# Recognizing a fibronectin type-III domain of contactin-6

A small β-sandwich offers an antibody no deep pocket to fill. On the fibronectin type-III domain of mouse contactin-6, the site spans strands and loops where nonpolar side chains lie among charges, hydroxyls and exposed backbone. Any polar group that a binder covers gives up water, so the chemical problem is which surfaces to bury and which to supply with a partner. All structures and binding effects described here are computed, not measured.

Target sequence: APRGTSVQSFSASEMEVSWNAIAWNRNTGRVLGYEVLYWTDNSKESMIGKIRVSGNVTTKNITGLRANTIYFASVRAYNTAGTGPSSLPVNVTTKKS

Starting antibody Fv: VH: QVQLQESGPGLVKPSETLSLTCTVSGFSDDNNYDHWVRQAPGKGLEWLGVIDSDGEADYNTPFTSRLTISVDTSKNQFSLKLSSVTAADTAVYYCARQTRTSIDHWGQGTLVTVSS VL: EIVLTQSPDFQSVTPKEKVTITCRASQSVDINLHWYQQKPDQSPKLLIKHTFISASGIPSRFSGSGSGTDFTLTINSLEAEDAATYYCQQTKTLPWTFGQGTKLEIK

Modelled complex:
Amino acid sequence: APRGTSVQSFSASEMEVSWNAIAWNRNTGRVLGYEVLYWTDNSKESMIGKIRVSGNVTTKNITGLRANTIYFASVRAYNTAGTGPSSLPVNVTTKKS
Amino acid sequence: QVQLQESGPGLVKPSETLSLTCTVSGFSDDNNYDHWVRQAPGKGLEWLGVIDSDGEADYNTPFTSRLTISVDTSKNQFSLKLSSVTAADTAVYYCARQTRTSIDHWGQGTLVTVSS
Amino acid sequence: EIVLTQSPDFQSVTPKEKVTITCRASQSVDINLHWYQQKPDQSPKLLIKHTFISASGIPSRFSGSGSGTDFTLTINSLEAEDAATYYCQQTKTLPWTFGQGTKLEIK
């Protein structure tokens, strides 16, 4: 799992997720990219959002979020064989609109 | 429904290695973390460590030199080995699963006594 | 390491009373504070996650509040089956830590 995952939000509709790159090792193989997962934990709309970025990217700004809402995020690496384990979730509350 | 069950010896001699296995059954997503927590008799809960499905673990600070957590995904098991035990390691040991953001499934616990 | 200090350590309470238990963190954990209930000879059971979100199947008389360093678990109208030890836990910073526990008994 990527280490050093953090999240912050300075607006009512966005959050920025950041992480540290995974170094190559025998267990993970070559990393093609990262998948950023995000969700809310208290509604039927808690379907997990997923956004992929290339392996040279370690930050992603997620837009279109609801105001004054707690969002959880985690990051996992992927390669041709599938996805690795997600980082421990972090959370932030978007600003009031 | 996810269920967890601890197994292993209930009695361990001082200076030896305490070894436990947790077997996980029931449906669960790929997005899980597995924890070990212990509770000495009459005392509170103590978090020992966590492991992901790739075998990456993080340990509570006092245990970094003698605790190993490992995972065997083919058997749906994860394990604990605690070396060089003393009487202070006598406790009920719980395995637990975090299926999303919180530890929401616990095993029943197993008492391990360290005694000569 | 983040130390969680619960108050009180022990409380003897009458059914139907409102009960509050506090948890204070040595540094901010934002909303990453969770509450567990442990009845004698049983495993812990998650009650409240992320300060104020009820776990599945938890009676509505349990609620949580707070943020940062000061947190409260509230039981509105205590029932006899609520006699247990209650633990707070933080998940902001590894290593994860628990409070020392608060034991509730019924008068």

Binder residues are marked HC (heavy chain) or LC (light chain), and unmarked residues belong to the target. Numbering is sequential along each chain and follows no antibody scheme. Each trial modifies the reference, the best design so far, and is compared with it.

## The light chain beside N91

Trial 1 makes LC N32S + LC F52L. In the starting design, LC N32 of CDR-L1 hydrogen-bonds to N91, while LC F52 of CDR-L2 has no consistent contact. The variant is predicted to bind less tightly than the reference and is dropped. It cannot be placed reliably on the target, so its contacts are unknown, although serine may be too short to reach N91.

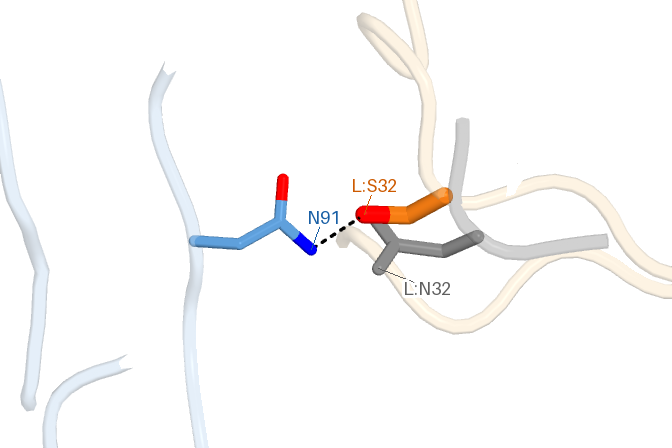
LC N32S is shown beside target N91, with the old side chain gray, the new one orange and target residues blue. Dashes in these pictures mark polar contacts in a single prediction; the description keeps to bonds found in a majority of the models.

Trial 2 makes LC N32Y + LC L94F, replacing the partner of N91 and a CDR-L3 leucine that rests on L88. Predicted binding is greatly impaired, and the starting design remains the reference. Again no dependable pose emerges. Both trials remove the amide that pairs with N91, which suggests that it matters, though the accompanying changes could also be responsible.

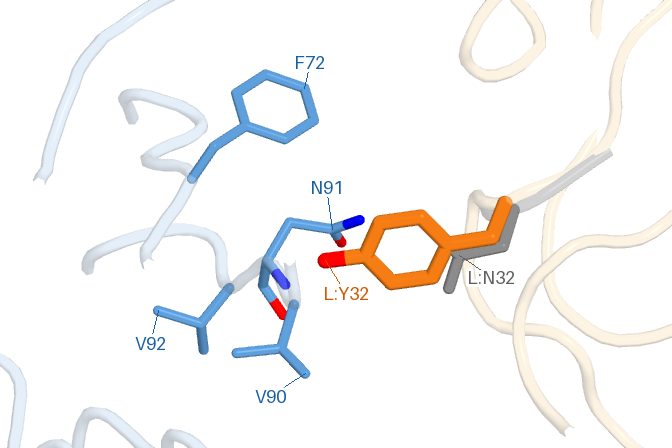
LC N32Y, laid onto the earlier design's pose, is shown with target F72, V90, N91 and V92.

## Around S86 and the neighboring strands

Trial 3 makes HC N31D + LC F52Y. HC N31, in CDR-H1, hydrogen-bonds to S86, and LC F52 has no settled partner. Modelled engagement remains about steady, so neither change is kept. The aspartate bonds to both the side chain and backbone of S86, and the tyrosine reaches I70. The cost of partly desolvating a carboxylate may offset these additions.

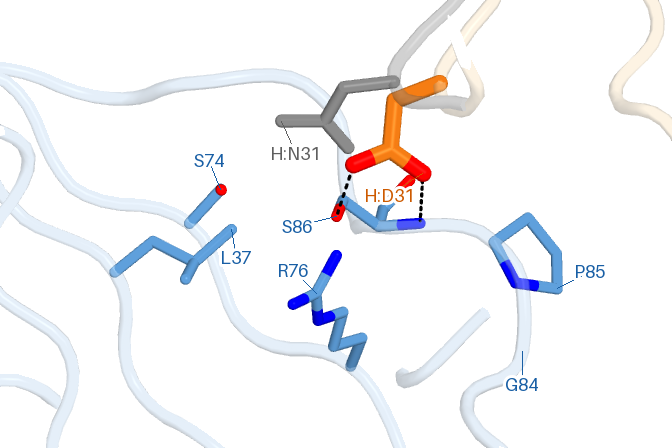
HC N31D is shown among target L37, S74, R76, P85 and S86.

Trial 4 makes HC D52T + LC I31R. The CDR-H2 aspartate lies against P85, and the CDR-L1 isoleucine against I70 and N91. With these changes the complex is expected to form about as readily, and the reference stands. The threonine only grazes S86, while the arginine hydrogen-bonds to N68 and lies along I70 and T93. Among other shifts, HC R100 gains a salt bridge to E45, but HC T101 leaves W39 and P89. Gains and losses plausibly cancel.

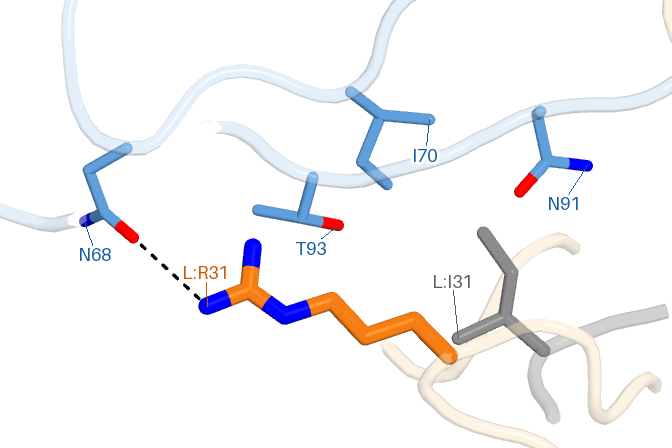
LC I31R is shown with target N68, I70, N91 and T93.

Trial 5 makes HC N31L + LC W96Y, replacing the asparagine bonded to S86 and a CDR-L3 tryptophan that touches L88. This binder is predicted to bind far more strongly and becomes the reference. The leucine gives up the hydrogen bond and settles against L37 and W39, whereas the tyrosine merely brushes L88. HC Y33 also gains contact with P89, and HC R100 with I48. Burial of the nonpolar strand surface is a likely explanation, though this trial does not separate the changes.

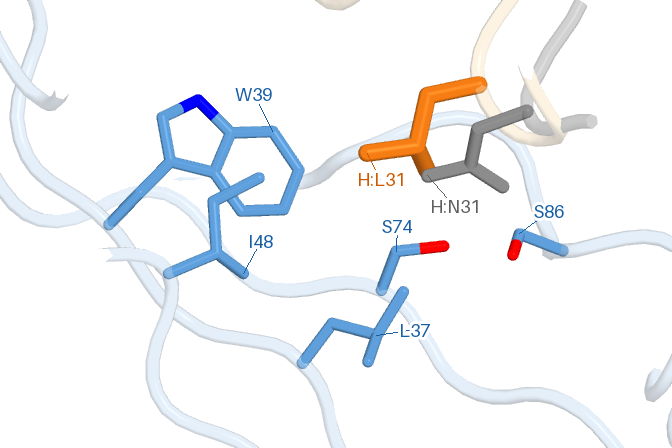
HC N31L is shown with target L37, W39, I48, S74 and S86.

## R3, L88 and the surrounding nonpolar surface

Trial 6 makes HC D58Y + HC Q98M. HC D58, in CDR-H2, forms a salt bridge with R3, and HC Q98, in CDR-H3, lightly touches L88 and P89. In this variant the computed association is far weaker, and the reference is retained. The tyrosine only skims L88, the methionine has no lasting contact, and HC Y33 and HC D52 lose their packing against S87 and P85, respectively. Removing the countercharge to R3 probably contributes.

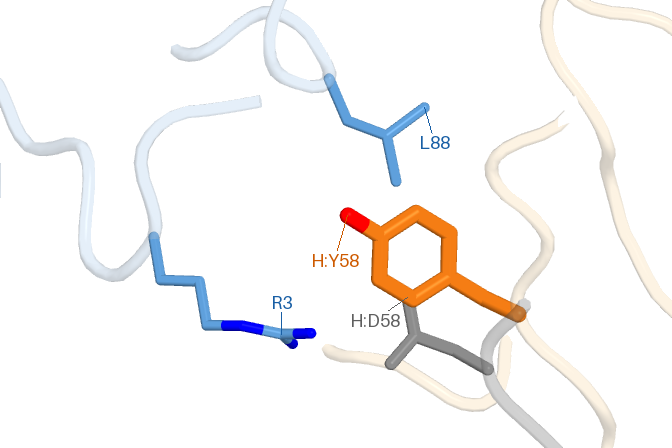
HC D58Y is shown with target R3 and L88.

Trial 7 makes HC L31N + HC Q98L, replacing the leucine on L37 and W39 and the glutamine near L88 and P89. The variant is predicted to bind much less tightly and is discarded. The asparagine returns to hydrogen bonding with S86. HC L98 meets P89, but HC Y33 and HC T101 both lose that proline. Uncovering L37 and W39 is a likely cost, and the new leucine may also displace its neighbors.

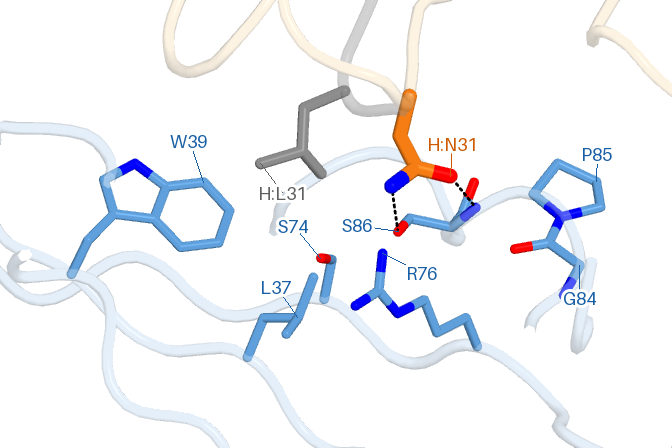
HC L31N is shown with target L37, W39, R76, P85 and S86.

Trial 8 makes HC Q98N + LC F52S. The glutamine sits at the fringe of L88 and P89, and the phenylalanine has no regular contact. Modelled binding is severely impaired, so the reference stays. Neither new residue holds the target, and HC T101 loses P89. These contacts hardly explain so large an effect. Since methionine, leucine and asparagine at HC 98 all accompany large losses, the glutamine may support the shape of CDR-H3, although it is never changed alone.

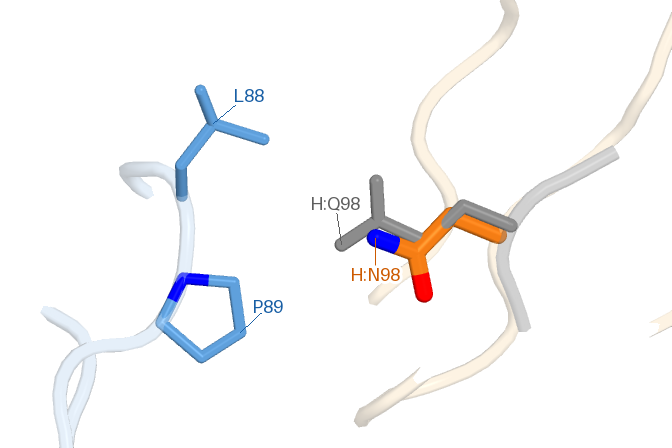
HC Q98N is shown beside target L88 and P89.

Trial 9 makes HC D58Y + LC Y96F, altering the partner of R3 and the tyrosine at the edge of L88. Predicted engagement fades, and neither change is kept. The phenylalanine still brushes L88, while HC Y58 finds no stable partner. The missing salt bridge, shared with trial 6, is the simplest explanation, but a role for the LC Y96 hydroxyl cannot be excluded.

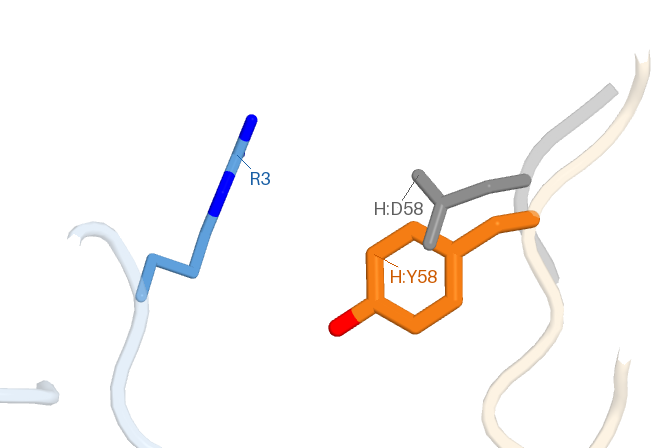
HC D58Y is shown beside target R3.

Trial 10 makes HC L31I + LC I31V. The leucine covers L37 and W39, and the isoleucine covers I70 and N91. With these changes the complex is expected to form far less readily, leaving the reference in place. HC I31 still touches L37 and W39, but LC V31 scarcely reaches I70 and N91. Shortening the LC side chain may loosen the fit, and β-branching at HC 31 may suit its patch less well. Chemically conservative changes can evidently carry a large predicted cost.

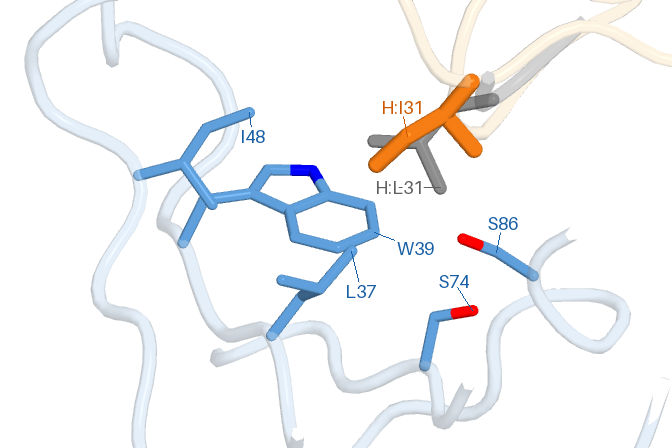
HC L31I is shown with target L37, W39, I48, S74 and S86.

Trial 11 makes LC L94Y + LC Y96N, at CDR-L3 positions that now touch L88 only lightly. This binder is computed to bind far more weakly and is set aside. LC Y94 presses against L88, LC N96 has no persistent contact, and HC Y33 loses its packing with S86 and S87. Position LC 96 typically lies where the antibody chains meet, so its aromatic ring may help to hold the heavy-chain loops in place.

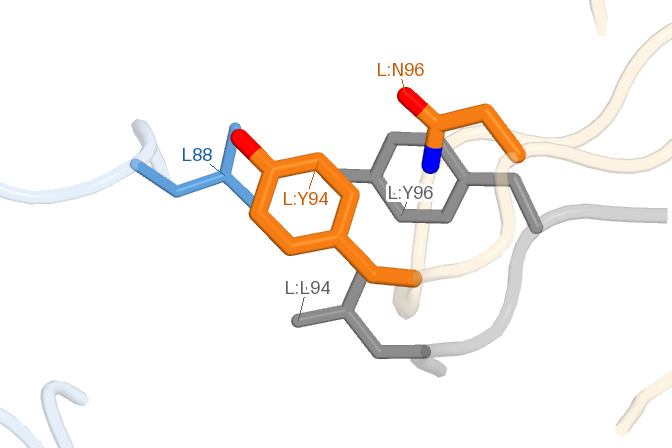
LC L94Y + LC Y96N is shown around target L88.

## The T83–P89 loop and its flanks

Trial 12 makes HC Y33F + HC D54Y. The CDR-H1 tyrosine lies along S86 through P89 and hydrogen-bonds to the backbone of S86 and S87, while the CDR-H2 aspartate touches P85. In this variant the predicted association is stronger, and it becomes the reference. The phenylalanine stays against S87, L88 and P89 without those hydrogen bonds. HC Y54 covers G84 and P85 and bonds to the T83 backbone, as HC D52 leaves P85. A flat ring probably suits the exposed glycine and proline, and the HC 33 hydroxyl appears dispensable.

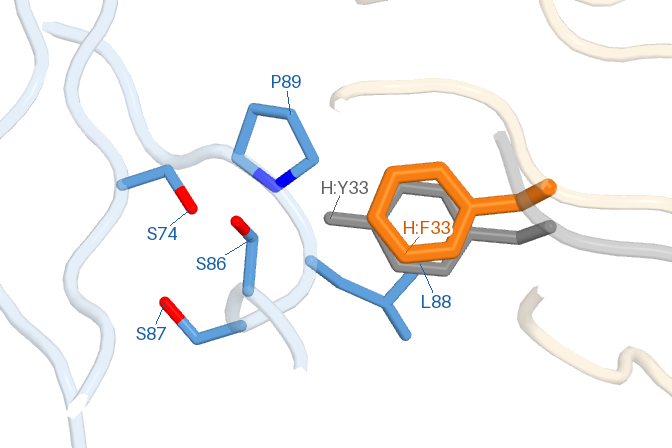
HC Y33F is shown with target S74, S86, S87, L88 and P89.

Trial 13 makes HC E56W + HC T101W. The CDR-H2 glutamate hydrogen-bonds to the A1 backbone and touches P85, and the CDR-H3 threonine rests on W39 and F72. The variant is predicted to bind less tightly and is not kept. HC W56 lies on L88 instead. HC W101 retains the threonine's partners, adds D41 and bonds to the T40 backbone, while HC R100 gains hydrogen bonds to W39 and S46. However, the bond to A1 and a salt bridge between HC D30 and R76 disappear, which may outweigh the additions.

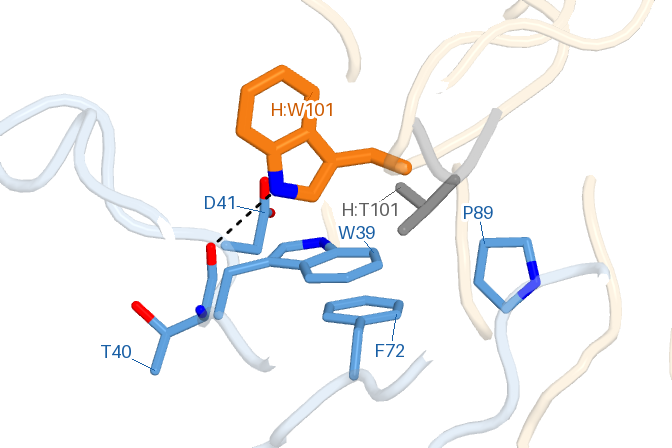
HC T101W is shown with target W39, T40, D41, F72 and P89.

Trial 14 makes HC F33Y + HC E56L, altering the ring on S87, L88 and P89 and the glutamate at A1 and P85. Computed binding is impaired, so the reference holds. The tyrosine bonds to the S87 backbone and keeps L88 and P89, while the leucine makes only glancing contact with A1 and P85. As in trial 13, losing the bond to A1 is a plausible cost, and the restored hydroxyl may not repay its desolvation.

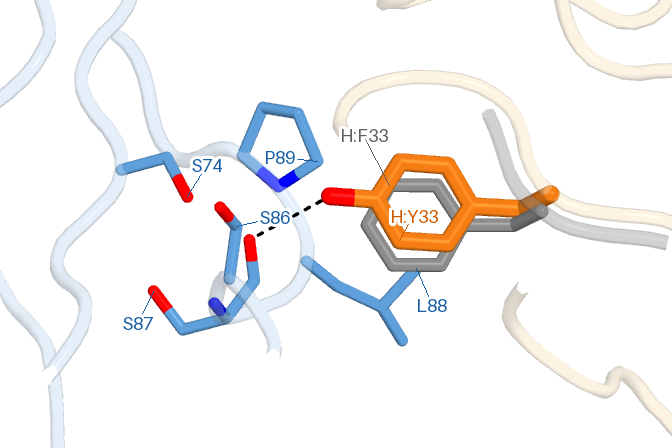
HC F33Y is shown with target S74, S86, S87, L88 and P89.

Trial 15 makes HC F33W + LC A55V. The phenylalanine lies on S87, L88 and P89, and the CDR-L2 alanine has no steady contact. Modelled engagement intensifies, and both changes are carried forward. The tryptophan spans S86 through P89. The valine still has no regular partner, although nearby LC F52 now meets I70. Broader coverage by the indole is a likely reason, but the valine could contribute indirectly.

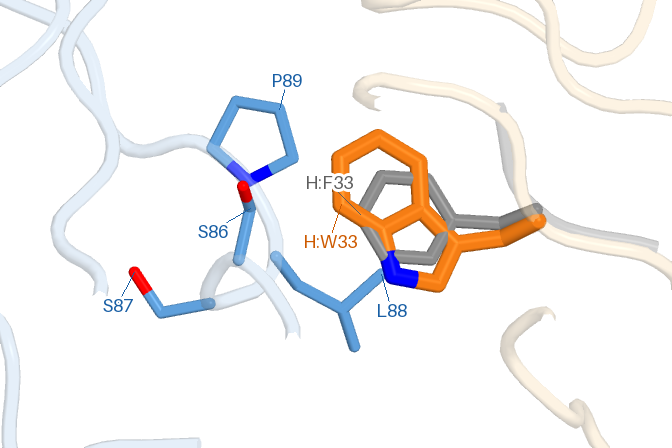
HC F33W is shown against target S86, S87, L88 and P89.

## The interface as a whole

The best design overall is that of trial 15, which is predicted to bind far more strongly than the start. It carries HC N31L + HC Y33W + HC D54Y + LC A55V + LC W96Y.

Final Fv: VH: QVQLQESGPGLVKPSETLSLTCTVSGFSDDLNWDHWVRQAPGKGLEWLGVIDSYGEADYNTPFTSRLTISVDTSKNQFSLKLSSVTAADTAVYYCARQTRTSIDHWGQGTLVTVSS VL: EIVLTQSPDFQSVTPKEKVTITCRASQSVDINLHWYQQKPDQSPKLLIKHTFISVSGIPSRFSGSGSGTDFTLTINSLEAEDAATYYCQQTKTLPYTFGQGTKLEIK

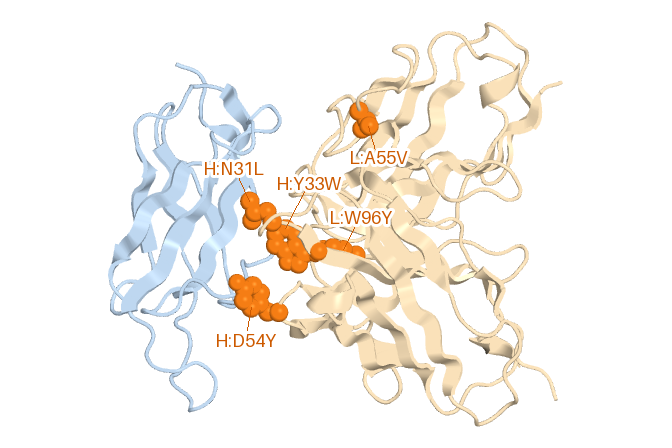
The final complex is shown with the target pale blue, the binder pale orange and the side chains that differ from the start as orange spheres.

Because the changes come in pairs, the preferences of single positions remain inferences. The predictions favor close nonpolar coverage: leucine at HC 31 on L37 and W39, a broad aromatic ring at HC 33 along S86 to P89, tyrosine at HC 54 over G84 and P85, and isoleucine at LC 31 on I70. Around this surface they favor keeping polar partners, namely HC D58 for R3, HC E56 for the A1 backbone, HC D30 for R76 and LC N32 for N91. They also favor glutamine at HC 98 and an aromatic residue such as tyrosine at LC 96, despite their scant direct contact.

The predictions disfavor trading those polar partners for bulk, trimming or rebranching the fitted aliphatic side chains, and assuming that a residue with little target contact is free to change.